# Substitutions in a nanobody designed against a DUF1801 protein

The target is a DUF1801 domain-containing protein from Ignavibacteria bacterium.

Target sequence: METKTTTIDQYLKTVDADKRRVLEDIRSSIRALVPDAVECINYGVPTFKLNGKNLIHFAAAKNHCSLFPGPGAIAAFSEELTAFATSKGTIRFTVESPLPKSLVRKIVKHLVEKTSSRA

Starting nanobody, numbered sequentially along its chain: QVQLVESGGGLVQAGGSLRLSCAASGIDIDDYAFGWYRQAPGKERELVAGILHDEELEYYADSVKGRFTISRDNAKNTVYLQMNSLKPEDTAVYYCAATDMDDLEEHYWGQGTQVTVSS

All structures and binding effects described here are computed, not measured.

## CDR2 and the target's β-strands

The first mutant carries L52P in CDR2, and its predicted binding is about the same as that of the starting design. Leu52 rests against target Tyr43, Val45 and Phe68, whereas proline keeps only Val45. The nanobody shifts, losing interactions such as its Asp31 salt bridge to target Lys88 but reaching target Ile41 and Ala60, so gains may offset losses. The starting design remains the template, the best design so far and the basis of each new mutant.

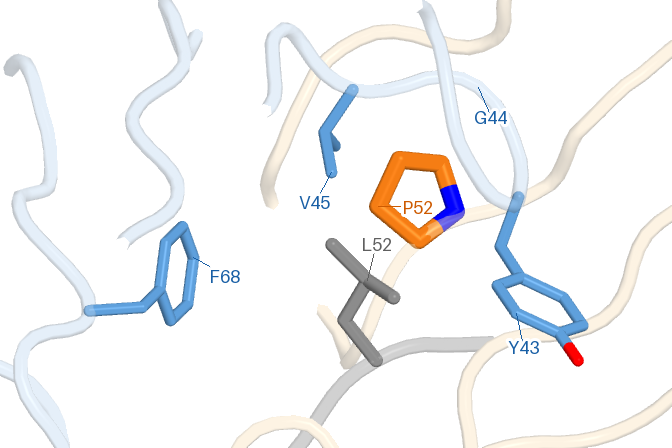
L52P, with the old side chain in gray, the new one in orange, and target Tyr43, Gly44, Val45 and Phe68 in blue. The close-ups each come from a single predicted structure, whose polar contacts are dashed; the discussion ignores those that don't recur across predictions.

D54I, also in CDR2, weakens predicted binding. Asp54 hydrogen-bonds to target His64 and Ser66, lies against Phe68 and forms a salt bridge with Arg92. Isoleucine can supply none of the polar interactions, which probably explains why the mutant cannot be placed reliably on the target.

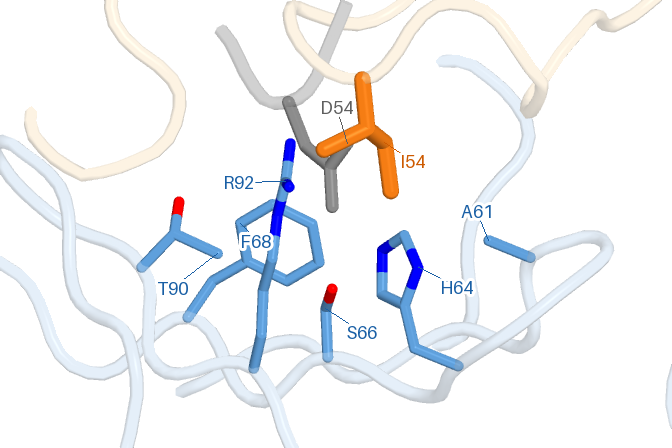
D54I among target His64, Ser66, Phe68 and Arg92.

With H53Y, predicted binding is essentially unchanged, and the template keeps histidine. His53 touches target Phe68 and Gly89 and hydrogen-bonds to Thr90, while tyrosine retains only Gly89. The histidine's particular contacts therefore seem to contribute little.

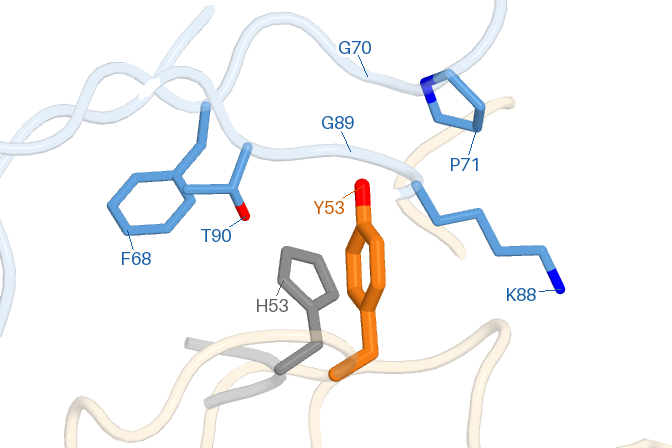
H53Y near target Phe68, Gly89 and Thr90.

Predicted binding is weaker for the CDR2 substitution E55G. Glu55 has no consistent partner on the target, so lost contacts do not explain why the mutant's binding mode becomes uncertain. Glycine may make the loop too flexible next to Asp54.

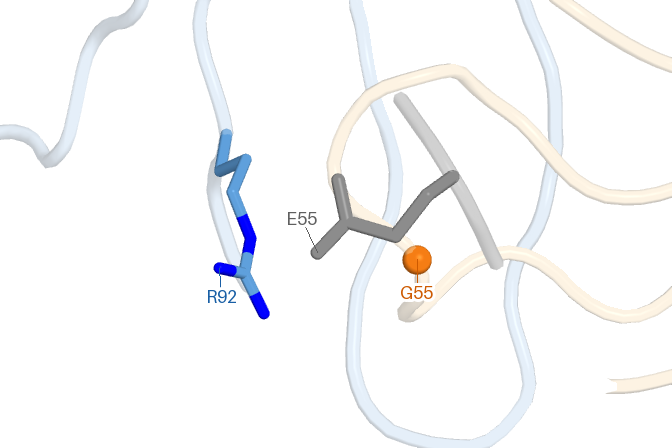
E55G beside target Arg92.

## The surface around target Tyr43 and His57

M101V, in CDR3, gives weaker predicted binding. Met101 leans on target His57, and its backbone hydrogen-bonds to target Asn54 and His57. No dependable complex emerges with valine, whose short, β-branched side chain may both reach less far and disturb those backbone bonds.

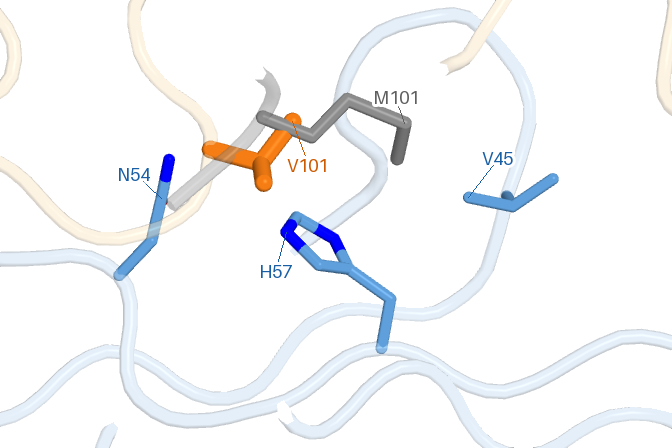
M101V with target Val45, Asn54 and His57.

The next mutant combines Y59G in CDR2 with A97D in CDR3 and is predicted to bind more weakly. Tyr59 covers target Tyr43 and Gly44, while Ala97 only grazes Tyr43. The mutant's placement is unresolved. Removing an aromatic ring or adding a charge at a possibly sheltered position could each be responsible, and the pair does not separate them.

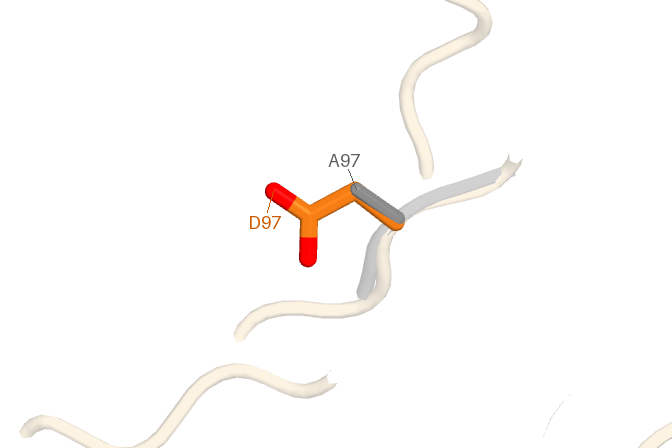
A97D, with the mutant laid onto the template's pose and no target residue close enough to draw.

In CDR1, F34Y weakens predicted binding. Phe34 has only marginal contact with target Tyr43, yet adding a hydroxyl leaves the nanobody without a well-defined orientation. The contacts offer no explanation, though the hydroxyl might upset the nanobody's own packing.

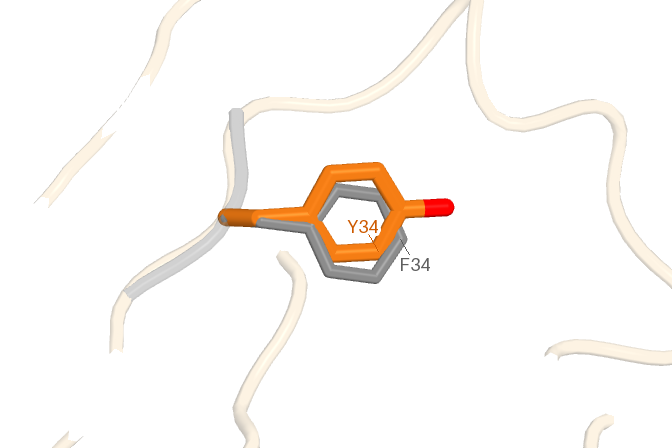
F34Y, with the mutant superimposed on the template's pose and no target residue near enough to show.

When G35M in CDR1 accompanies Y59S in CDR2, predicted binding is weaker. Gly35 lies just within reach of target Tyr43, so methionine may crowd that ring, while serine cannot replace the broad face of binder Tyr59. The modelled complex is uncertain, and neither substitution can be blamed alone.

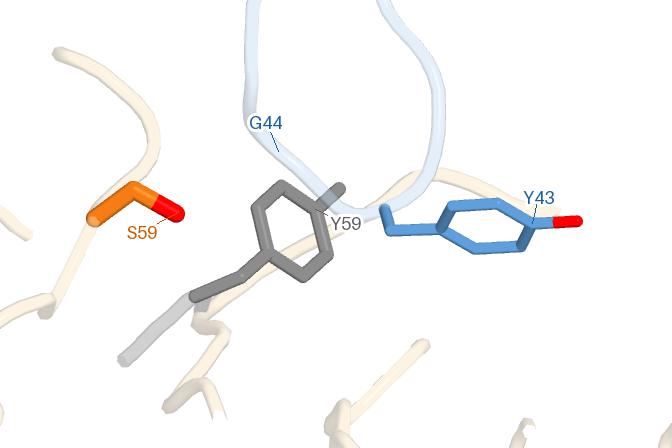
Y59S next to target Tyr43 and Gly44.

The CDR2 substitution L57R leaves predicted binding about level and is not kept. Leu57 sits against target Ala59, Ala61 and Phe68, whereas arginine hydrogen-bonds to target Thr14 in a shifted complex. Binder Leu52 loses target Tyr43 and Phe68, but binder Ala97 and Met101, respectively, pick them up. One set of contacts appears to be traded for another of similar worth.

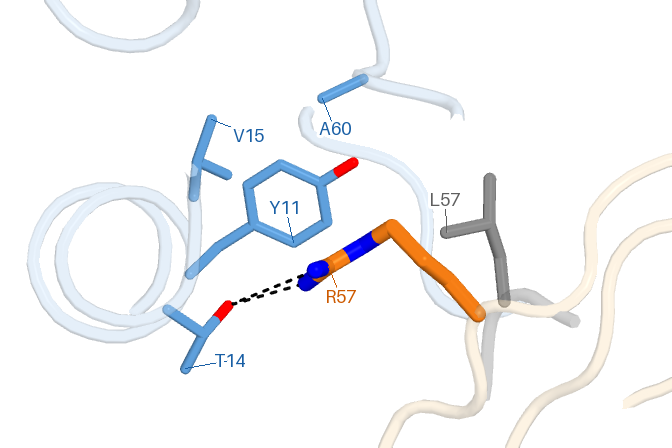
L57R near target Tyr11, Thr14, Val15 and Ala60, with the old binder laid onto the new pose.

On its own, G35V in CDR1 makes predicted binding weaker. Glycine scarcely contacts target Tyr43, and with valine no convincing arrangement of the two proteins is found. The value of Gly35 may lie in the room it leaves for the target's ring, a reading that also fits the methionine mutant.

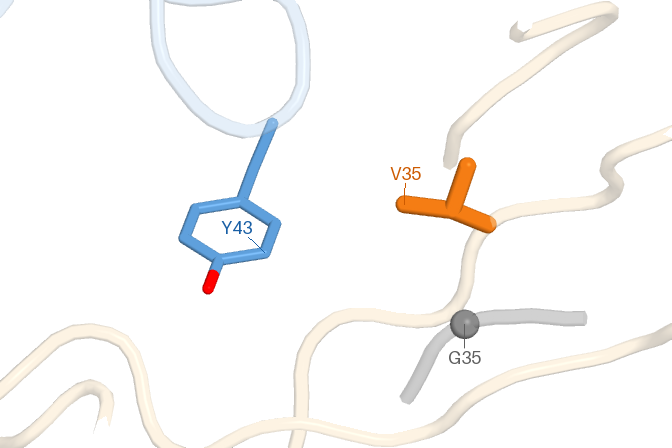
G35V beside target Tyr43.

## CDR3, CDR2 and the target's aromatic residues

D102W, in CDR3, gives stronger predicted binding. Asp102 only brushes the target, whereas tryptophan spreads across target Phe68, Pro69, Gly70, Pro71 and Gly89. Proline rings and the exposed backbone at glycines offer a good seat for a flat indole, which probably outweighs losing the Leu104 contact with target Asn54 and the Glu105 salt bridge to target Lys53. This mutant becomes the template.

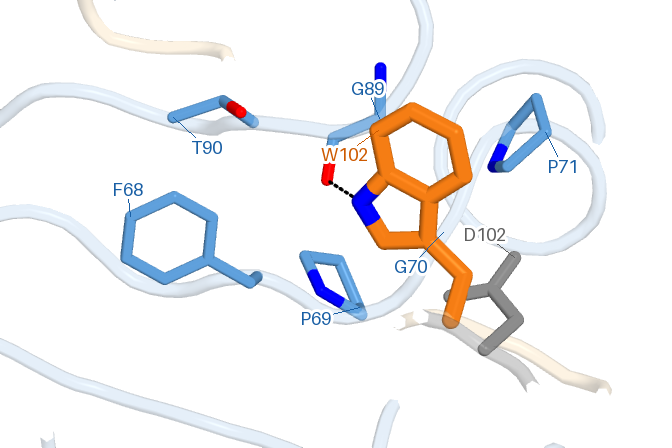
D102W with target Phe68, Pro69, Gly70, Pro71 and Gly89.

Against this template, T99W in CDR3 is predicted to bind more weakly. Threonine and tryptophan both contact target Tyr43, but in the mutant binder Ala33 and Leu52 lose that ring, and Asp31 no longer rests on target Lys88. The added bulk seems to displace neighbours without finding a new partner.

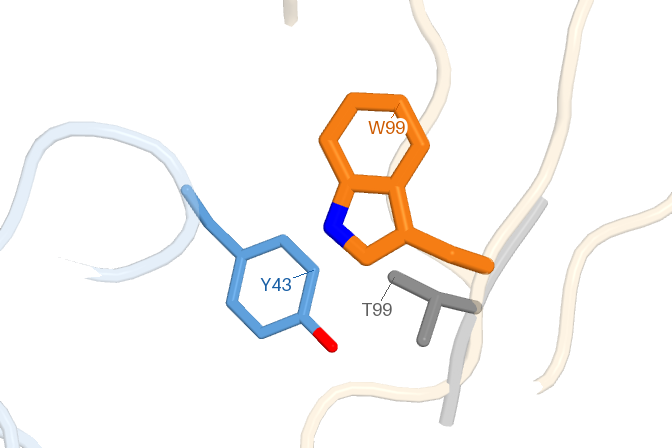
T99W next to target Tyr43.

Predicted binding is stronger with L57I in CDR2, and the substitution joins D102W in the template. Isoleucine keeps target Ala59 and Ala61 but gives up Phe68, and binder Ala33 loses target Tyr43. These contacts do not account for the gain. Since arginine is also tolerated, hydrophobicity alone is an unlikely reason, and β-branching may instead steady the local backbone.

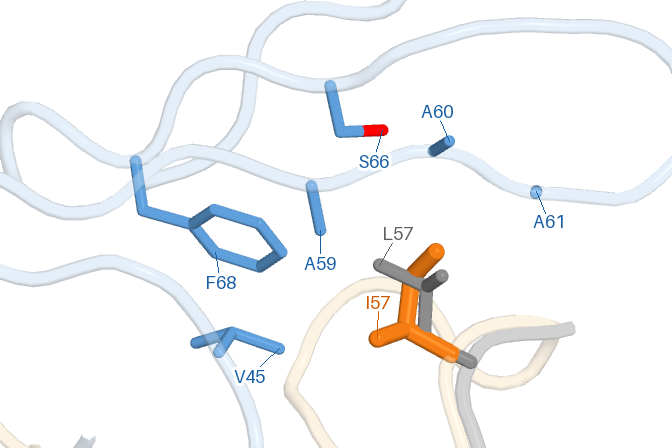
L57I among target Val45, Ala59, Ala61 and Phe68.

G50L, in CDR2, weakens predicted binding. Gly50 hardly reaches target Tyr43, whereas leucine presses against it, and no contact is lost elsewhere. The cause is not evident, but leucine may strain an already well-filled site. An added contact is not necessarily a favorable one.

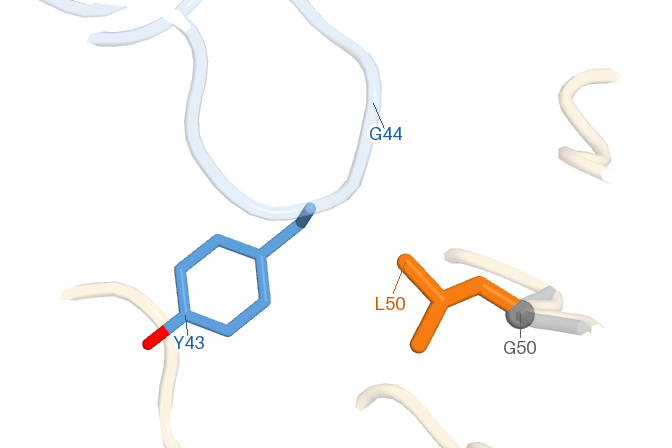
G50L beside target Tyr43 and Gly44.

Pairing L52I in CDR2 with W102L in CDR3 makes predicted binding much weaker. In the current template, Trp102 covers its patch, touches target His57 and hydrogen-bonds to the backbone of target Phe68. Leucine merely skims this surface and has no side-chain donor. Meanwhile Ile52 loses target Tyr43, and binder Asp54 loses target His64, Ser66 and Phe68. The earlier single substitutions suggest that removing tryptophan is costly, but L52I may contribute too.

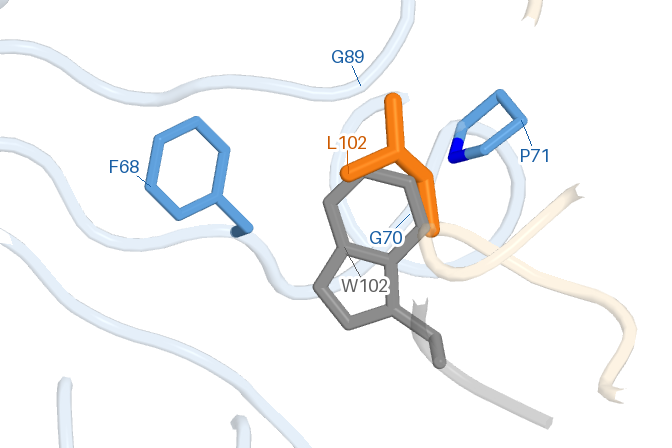
W102L near target Phe68, Gly70, Pro71 and Gly89, with the old binder laid onto the new pose.

A mutant with F34I in CDR1 and D54S in CDR2 shows far weaker predicted binding. Ile34 loses the faint contact with target Tyr43, and Ser54 replaces the aspartate's network with a backbone hydrogen bond to target Arg92. Binder Ile57 and Trp102 also lose contacts. Together with D54I, this suggests that position 54 needs its carboxylate, although an effect of F34I cannot be excluded.

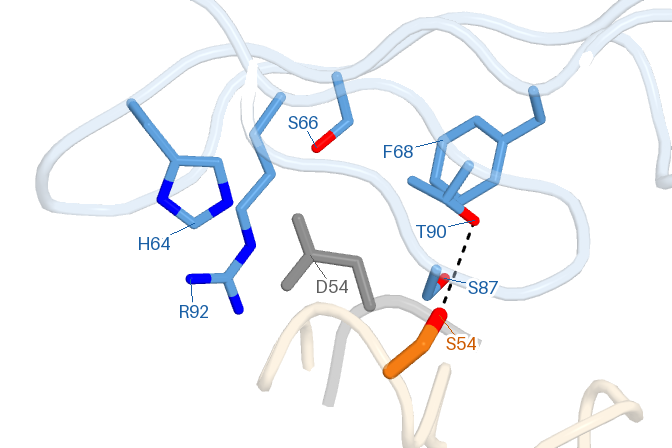
D54S among target His64, Ser66, Phe68 and Arg92.

## The polar edges of the interface

E55P and E56D, adjacent in CDR2, together strengthen predicted binding, and both enter the template. Position 55 stays at the fringe of target Arg92. Asp56 keeps the glutamate's contact with target His64 and adds a salt bridge to Arg92, while binder Met101 gains target Asn42. The shorter acid may position its charge better, and proline may stiffen the loop where glycine would loosen it, but neither substitution is tested alone.

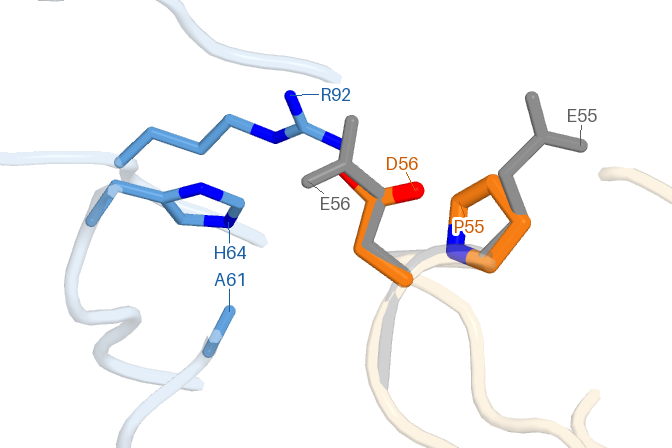
E55P and E56D with target Ala61, His64 and Arg92.

For the CDR3 pair L104E and H107E, predicted binding is weaker. In the template, Leu104 lies against target Lys53 and His107 hydrogen-bonds to target Tyr43. Glu104 makes hydrogen bonds to target Asn42, Tyr43 and Asn54 and a salt bridge to Lys49, but Glu107 has no lasting partner. Binder Tyr37, Leu47 and Tyr59 also lose interactions with target Tyr43, a cost that the new polar bonds apparently fail to repay.

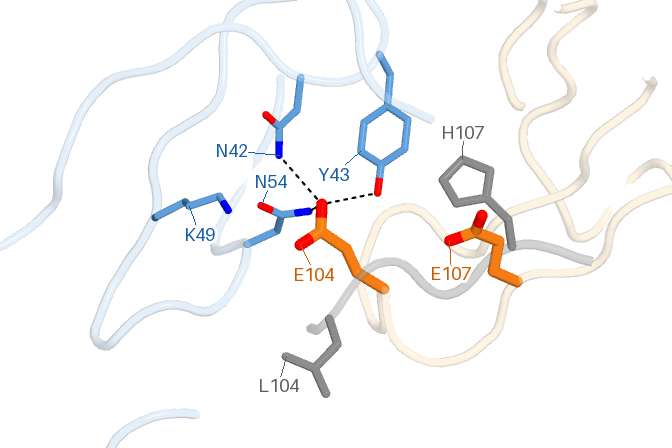
L104E and H107E near target Asn42, Tyr43, Lys49 and Asn54, with the old binder laid onto the new pose.

H53P, in CDR2, leads to much weaker predicted binding. His53 makes only glancing contacts in this template, and proline makes no steady ones. The losses lie further away: binder Tyr37 and Glu105 lose hydrogen bonds to target Tyr43 and Asn54, respectively, and Met101 leaves target Asn42. Because the starting design tolerates tyrosine here, proline's backbone constraint is a likelier cause than the missing imidazole.

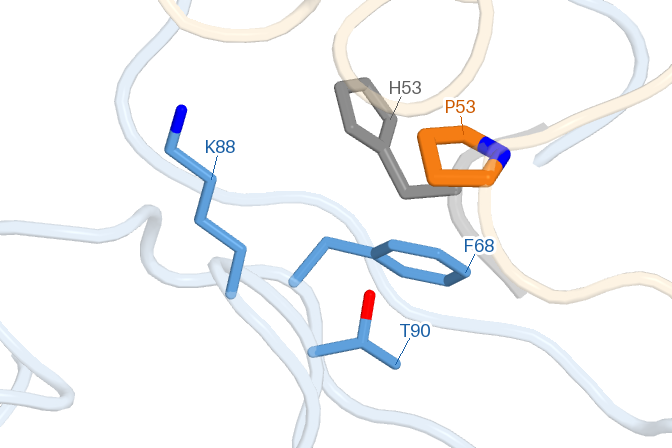
H53P beside target Phe68, Lys88 and Thr90.

## The whole interface

The best design carries E55P, E56D, L57I and D102W, and its predicted binding is much stronger than that of the starting nanobody. Its interface is modelled with confidence.

Final sequence: QVQLVESGGGLVQAGGSLRLSCAASGIDIDDYAFGWYRQAPGKERELVAGILHDPDIEYYADSVKGRFTISRDNAKNTVYLQMNSLKPEDTAVYYCAATDMWDLEEHYWGQGTQVTVSS

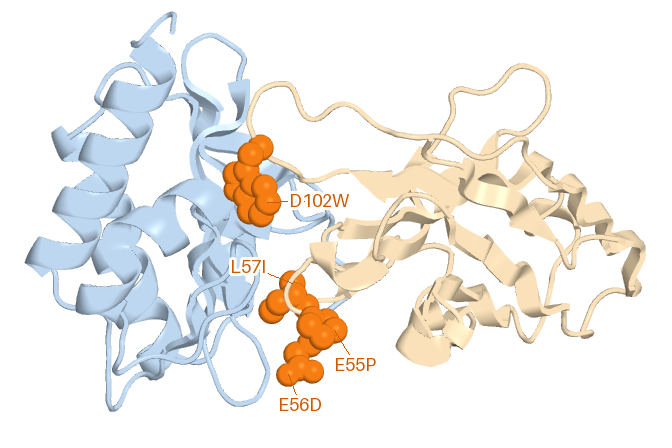
The final complex, with the target in pale blue, the binder in pale orange and the side chains that differ from the start as orange spheres.

The predictions favor a binder that surrounds target Tyr43 without crowding it. Binder Leu47, Leu52, Tyr59, Thr99 and Met101 provide packing, Tyr37 and His107 provide hydrogen bonds, and glycines at 35 and 50 appear to leave the necessary space. Beside this site, the Met101 backbone bonds to target Asn54 and His57.

They also favor a large aromatic side chain at binder position 102, where tryptophan covers the target from Phe68 to Pro71, and isoleucine at 57, against target Ala59 and Ala61. Short acidic side chains suit the target's basic residues: binder Asp54 and Asp56, with Pro55 between them, engage target His64 and Arg92, while Asp31 and Asp103 pair with target Lys88 and Lys53.

The predictions disfavor added bulk at binder positions 35, 50 and 99, loss of the carboxylate at 54, and replacement of Phe34. Proline at 53, glycine at 55 and valine at 101 are likewise best avoided, as are new polar contacts that come at the expense of the packing around target Tyr43.